Side-chain swaps in a nanobody designed against an Mrr-like N-terminal domain

The starting design is a nanobody (VHH) that sits with all three CDR loops against its target, a bacterial restriction system protein containing an Mrr-like N-terminal domain. All structures and all gains or losses in binding are computed, and none has been checked by experiment.

Target: MKKTDLPDLVIEALRHLGGQDEIVPIARYIWERYEAQLKASGDLYYTWQYDIRWAAQKLQDSGTLLKTRRGARSIWKLT

Starting nanobody: QVQLQESGGGLVQAGGSLRLSCTTSGRTDSLDAVSWFRQAPGEEREFVGAIFLDDGLTYYADSVKGRFTISRDNAKNTFYLQMNSLKTEDTAVYYCAASENDQIPDEKKYKYWGQGTQVTVSS

Computed backbone of the complex, before any changes:
Amino acid sequence: MKKTDLPDLVIEALRHLGGQDEIVPIARYIWERYEAQLKASGDLYYTWQYDIRWAAQKLQDSGTLLKTRRGARSIWKLT
Amino acid sequence: QVQLQESGGGLVQAGGSLRLSCTTSGRTDSLDAVSWFRQAPGEEREFVGAIFLDDGLTYYADSVKGRFTISRDNAKNTFYLQMNSLKTEDTAVYYCAASENDQIPDEKKYKYWGQGTQVTVSS
């Protein structure tokens, strides 16, 4: 698994979660389903939680995702 | 608005430790991250590490991993940079900065900056 695979996983997580959610539920979804692949991915095993923020930014830049907030919490929403 | 003030800089011997503080004032609930940057004379400003305020995730530059730790004291509105195993190449002015953006290595995304505090590591 590579850093560049993460945008598709963020989309998959958000679809499962009803189209929008906070970062921790999104990360939990990815971990619960891709733990083995993440563990086998070298440095990505240690950086993937940071790298999904990069992934969400790429999706927002392409118009696929909107970053919003609810108070102090980040909400990522599929457009 | 958010204001930031660093403290705790000084002179320390190589192998030693130092803790920097960044005291915040104002509303921090709009911030995504608080970060530390550093700049040595004649060099570009370098990302050191960050803490995300949403979930507390920390992220560090490779040059400081395992030696530096960022933490937060919500009761004091203060962020810390604990620096251990200091090297002469850690000598720099250290800045804390805050961003409403989660793309932490890009210093252009940081809206709020402190004035900097000098750290000097002697051999």
């Amino acid at each position: 698994m590579k850093k560049t695979d993460l945008p598709d996983l963020v989309i998959e997580a958000l679809r499962h979660l009803g189209g929008q959610d906070e970062i921790v539920p999104i990360a939990r979804y990815i971990w619960e389903r891709y733990e083995a692949q993440l563990k086998a991915s070298g440095d990505l095993y240690y950086t993937w939680q940071y790298d999904i923020r990069w992934a969400a930014q790429k999706l927002q830049d392409s118009g696929t995702l909107l970053k919003t907030r609810r108070g102090a919490r980040s909400i990522w929403k599929l457009t | 608005q958010v204001q930031l003030q660093e403290s705790g800089g000084g002179l320390v011997q190589a192998g030693g430790s130092l803790r920097l503080s960044c005291t915040t004032s104002g509303r921090t609930d709009s911030l995504d991250a608080v970060s530390w940057f550093r700049q040595a004379p004649g060099e570009e400003r370098e990302f050191v590490g960050a803490i995300f305020l949403d979930d507390g995730l920390t992220y560090y530059a490779d040059s400081v991993k395992g030696r530096f730790t960022i933490s937060r004291d919500n009761a004091k509105n203060t962020f810390y940079l604990q620096m251990n195993s200091l090297k002469t190449e850690d000598t720099a002015v250290y800045y804390c900065a805050a961003s409403e953006n989660d793309q932490i290595p890009d210093e252009k995304k940081y809206k709020y900056w402190g004035q900097g505090t000098q750290v000097t590591v002697s051999s």

Numbering is sequential along each chain and follows no antibody scheme. Binder Phe52, Leu57 and Tyr59 in CDR2 and Ile104 and Pro105 in CDR3 gather around Tyr50 on a target helix, while binder Gln103 hydrogen bonds to that helix's backbone. Binder Asp32, Asp55 and Asp102 form salt bridges with target Arg69, Arg53 and Lys67, respectively. Each step is made from, and compared with, the best design so far, called the parent.

Step 1, Phe52Leu/Asp54Glu in CDR2, is predicted to weaken binding. In the parent, Phe52 lies against target Tyr50 and Arg53, and Asp54 hydrogen bonds to the backbone of target Ser74. The variant cannot be placed reliably, so neither swap can be singled out.

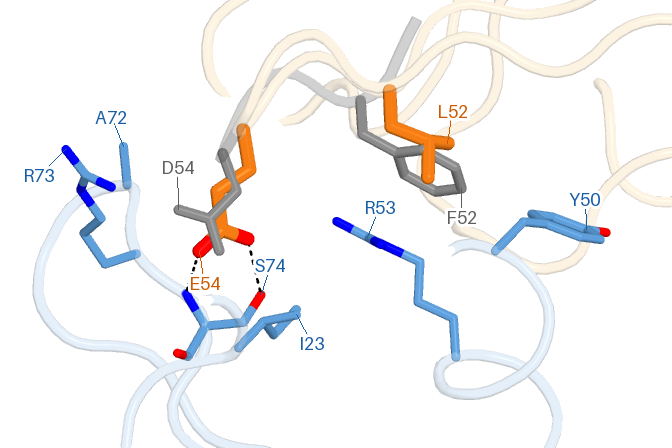
Phe52Leu/Asp54Glu near target Tyr50, Arg53 and Ser74, with old side chains gray, new ones orange and target residues blue. Here and below, any dashes link polar atoms that lie close in one sampled model; the text follows the consensus of the predictions, so the two can differ.

Step 2, Phe52Thr/Asp54Ala, is predicted to be strongly deleterious. No dependable binding mode emerges. Threonine offers target Tyr50 much less surface than phenylalanine, and alanine has no side-chain acceptor for target Ser74, so both may contribute.

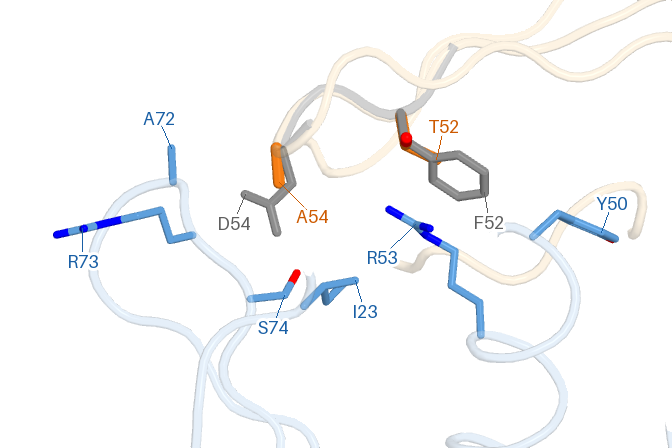
Phe52Thr/Asp54Ala laid onto the parent's pose, with target Tyr50, Arg53 and Ser74.

Step 3, Phe52Gln/Asp54Trp, comes out far behind in the prediction. Its position on the target is uncertain, but a polar amide in the nonpolar cluster and a bulky ring in place of a small hydrogen-bonding acid are both plausible costs.

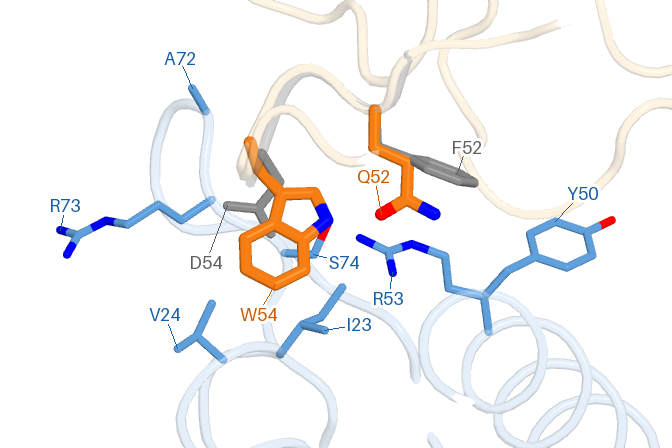
Phe52Gln/Asp54Trp superimposed on the parent's pose, with target Tyr50, Arg53, Arg73 and Ser74.

Step 4, Phe52Leu/Ile104Val, is predicted to bind better and becomes the parent. Leu52 still rests against target Arg53 but gives up target Tyr50. In CDR3, Val104 keeps its packing on that tyrosine, and the backbones of binder Val104 and Asp102 now hydrogen bond to it. The smaller side chains may let the loop settle closer.

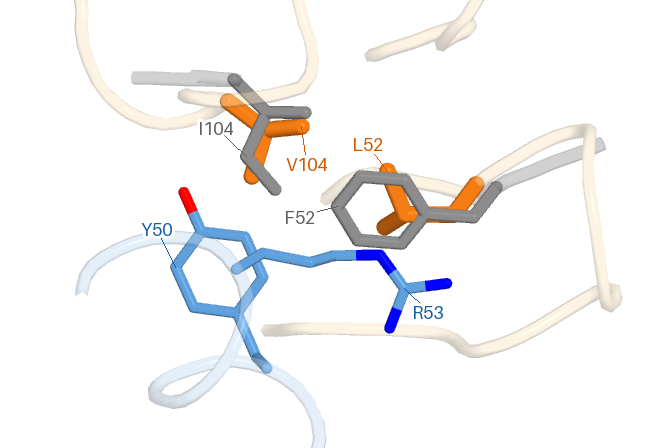
Phe52Leu/Ile104Val beside target Tyr50 and Arg53.

Step 5, Asp54Glu alone, is predicted to be neutral, and Asp54 stays. Either acid touches target Arg73 and hydrogen bonds to both backbone and side chain of target Ser74, with glutamate adding some packing on the serine. This variant differs from that of step 1 only in having Val104, which points to a benefit from valine, at least in this background.

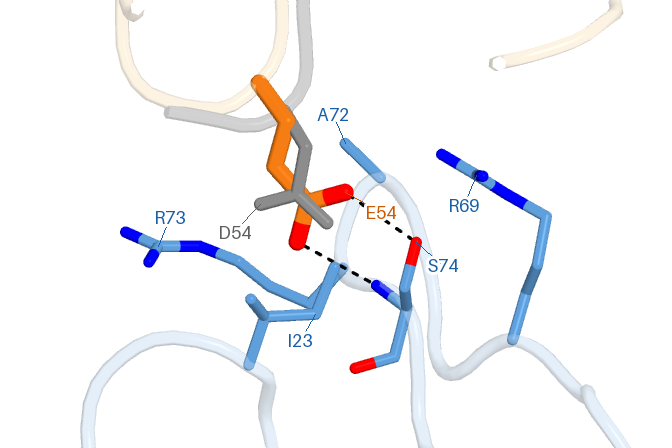
Asp54Glu beside target Ile23, Arg73 and Ser74.

Step 6, Leu52Phe/Asp54Leu/Tyr59Trp, is strongly disfavored by the calculation, which finds no convincing complex. Phenylalanine was accommodated in the starting design, so suspicion falls more on Leu54, whose side chain cannot hydrogen bond to target Ser74, and on Trp59, which adds bulk where tyrosine met target Thr47 and Tyr50.

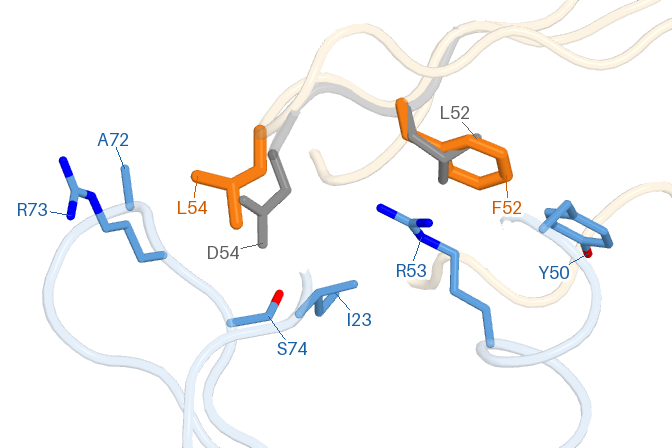
Leu52Phe and Asp54Leu laid onto the parent's pose, with target Tyr50, Arg53 and Ser74.

Step 7, Asp55Trp/Val104Ile/Pro105Phe, is predicted to bind far worse. It removes the CDR2 charge that pairs with target Arg53 and enlarges two CDR3 residues lying on target Tyr50. Lost attraction and crowding are both possible, although the new contacts cannot be assigned.

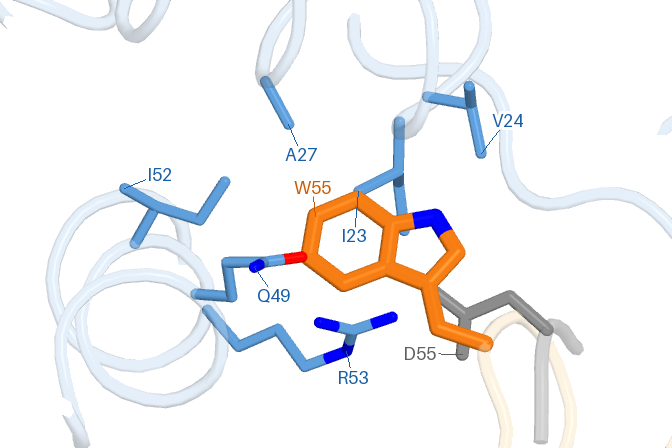
Asp55Trp among target Ile23, Val24, Gln49 and Arg53.

Step 8, Leu52Trp/Leu57Ser, is predicted to weaken binding greatly. The parent's Leu52 leans on target Arg53, and its Leu57 covers target Gln49 and Tyr50. Without a trustworthy model of the variant, one can only infer that tryptophan overfills the first site or serine underfills the second.

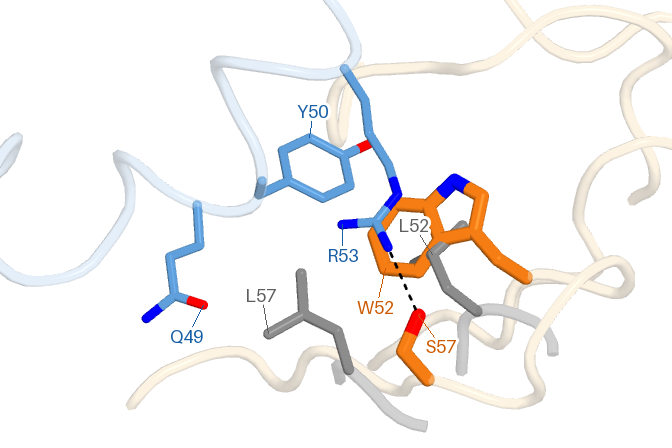
Leu52Trp/Leu57Ser with target Gln49, Tyr50 and Arg53.

Step 9, Leu52Tyr/Asp55Glu/Tyr59Phe, falls far behind in the prediction and has no well-defined placement. It puts a large polar ring beside target Arg53, lengthens the acid paired with that arginine and removes a hydroxyl near target Tyr50. The last two swaps look conservative, but the cost cannot be divided among the three.

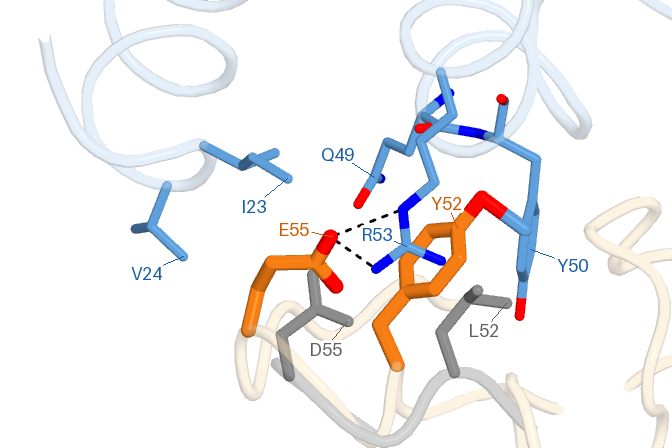
Leu52Tyr and Asp55Glu with target Gln49, Tyr50 and Arg53.

Step 10, Asn101Ser in CDR3, is predicted to be beneficial and is carried forward. Neither residue makes lasting contact with the target, so contacts do not explain the gain. An effect on the shape of the loop bearing binder residues 102 to 105 is conceivable.

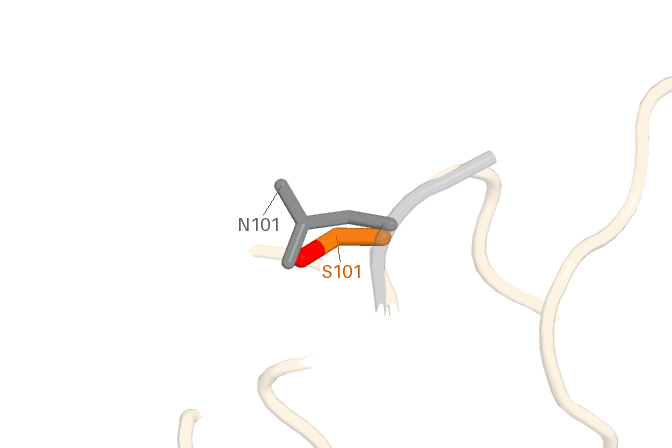
Asn101Ser in the binder.

Step 11, Gly56Asp/Lys109Tyr/Tyr110His, is predicted to strengthen binding, and all three swaps join the parent. Position 56 in CDR2 and positions 109 and 110 in CDR3 have no stable target contact before or after. Elsewhere, binder Asp32 gains a hydrogen bond to target Ser74, Leu52 reaches target Tyr50, and Asp54 meets target Ile23. The swaps may adjust the loops, or their more negative net charge may suit this basic site, but none can be credited alone.

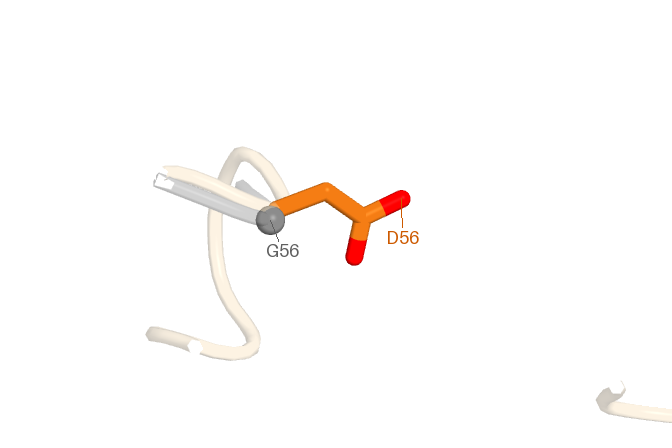
Gly56Asp in the binder.

Step 12, Leu31Ser in CDR1, comes out level with the parent in the prediction and is not kept. Both side chains only graze target Arg69, which suggests that this position contributes little.

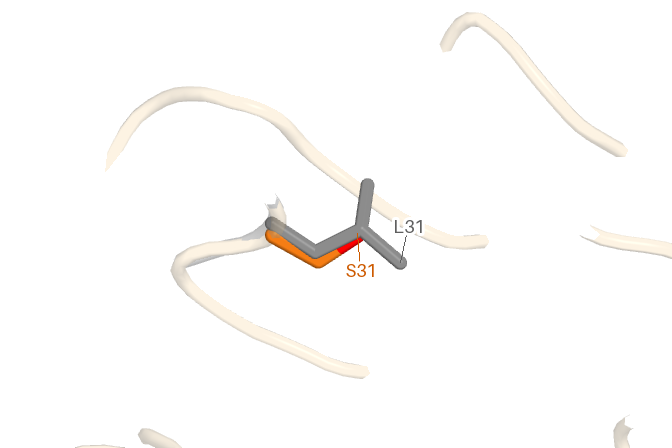
Leu31Ser in the binder.

Step 13, Leu53Ile in CDR2, is predicted to be deleterious. The leucine merely brushes target Arg73, and isoleucine holds no persistent contact, but neighboring binder Asp54 loses its packing against target Ile23 and Ser74. Branching closer to the backbone may shift the loop, allowing a peripheral residue to disturb a more central one.

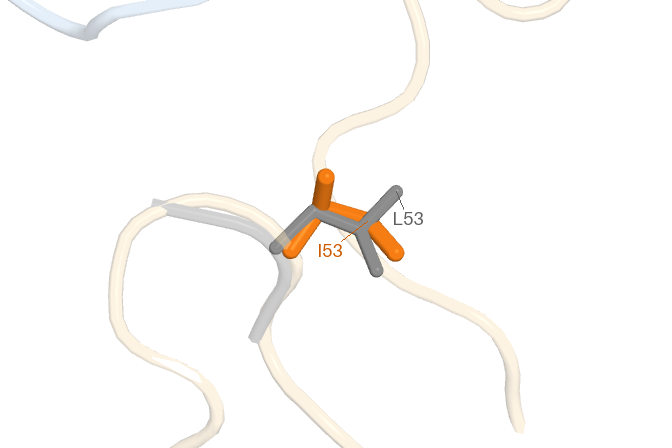
Leu53Ile in the binder.

Step 14, Asp29Ser/Asp102Glu, is heavily disfavored by the calculation, with no reliable complex to inspect. In CDR1, Asp29 bonds to target Arg69 through its backbone, which serine could in principle also do. Asp102 engages target Tyr50, Arg53 and Lys67 at once, so its lengthening seems the likelier cause, though it is not tested separately.

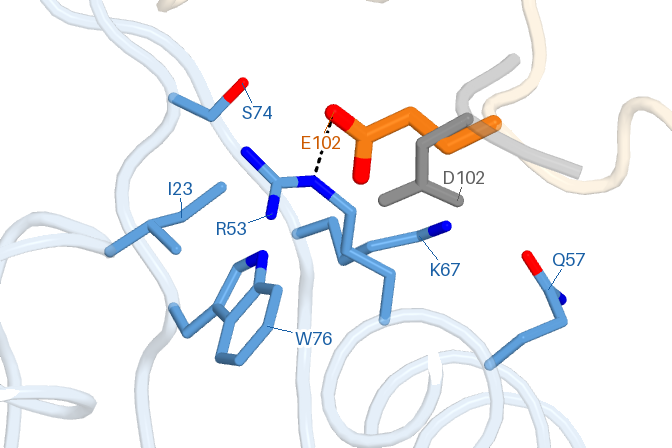
Asp102Glu with target Arg53, Gln57, Lys67 and Trp76.

Step 15, Asp32Gly/Leu52His/Tyr59Arg, is predicted to bind much worse. Glycine removes the CDR1 carboxylate that pairs with target Arg69, while histidine and arginine bring polarity and positive charge to the cluster around target Tyr50. Any of these could be responsible, and the variant's arrangement remains unresolved.

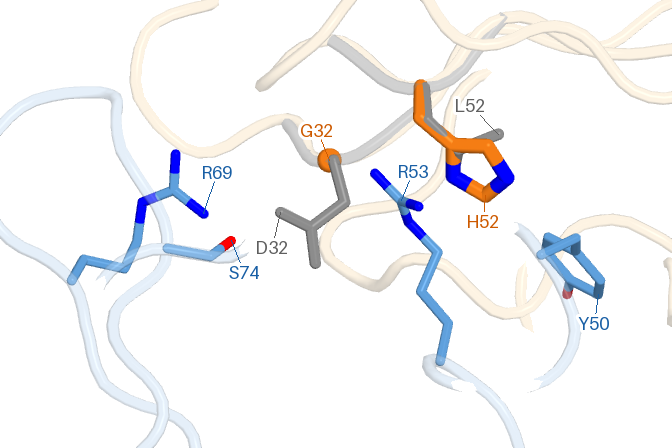
Asp32Gly and Leu52His laid onto the parent's pose, with target Tyr50, Arg53, Arg69 and Ser74.

Step 16, Gln103Leu in CDR3, is predicted to weaken binding sharply. Leucine preserves the packing on target Gln57 but loses the hydrogen bond to the backbone of target Arg53. Because this swap is made alone, it suggests that a nonpolar group of similar size cannot replace the amide.

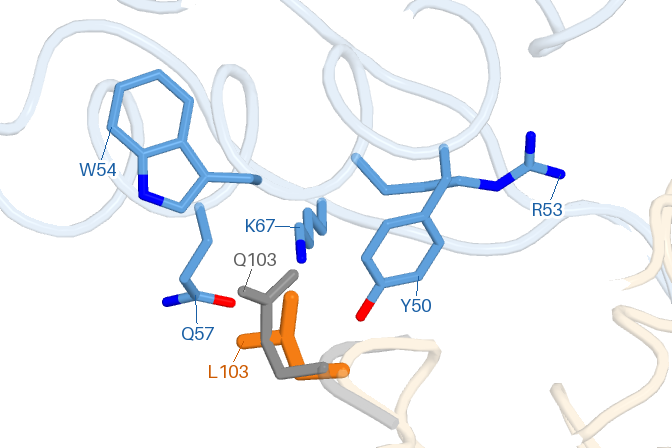
Gln103Leu with target Arg53, Trp54 and Gln57.

The best design overall is the parent from step 11, which carries Phe52Leu/Gly56Asp/Asn101Ser/Ile104Val/Lys109Tyr/Tyr110His. It is predicted to bind far better than the starting design, and its interface is modelled with confidence.

Final nanobody: QVQLQESGGGLVQAGGSLRLSCTTSGRTDSLDAVSWFRQAPGEEREFVGAILLDDDLTYYADSVKGRFTISRDNAKNTFYLQMNSLKTEDTAVYYCAASESDQVPDEKYHKYWGQGTQVTVSS

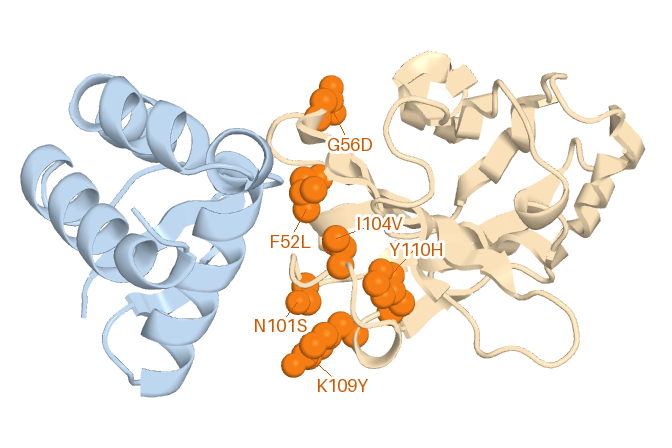
The whole final complex, with the target pale blue, the binder pale orange and side chains that differ from the start as orange spheres.

For this target, the predictions favor a binder that surrounds target Tyr50 with closely fitting, largely nonpolar side chains, here Leu52, Leu57, Tyr59, Val104 and Pro105, and brings the CDR3 backbone within hydrogen-bonding reach of it. Around that cluster they favor acids at binder positions 32, 55 and 102, facing target Arg69, Arg53 and Lys67. Either aspartate or glutamate serves at binder position 54, opposite target Ser74, and the amide of binder Gln103 is worth keeping for its bond to the target helix.

The predictions disfavor leucine at binder position 103 and isoleucine at 53. They also disfavor combinations that put bulkier or more polar residues into the cluster or alter the salt-bridging aspartates, although that evidence comes from grouped swaps. Loop positions that do not touch the target also deserve attention, since they account for four of the six retained swaps.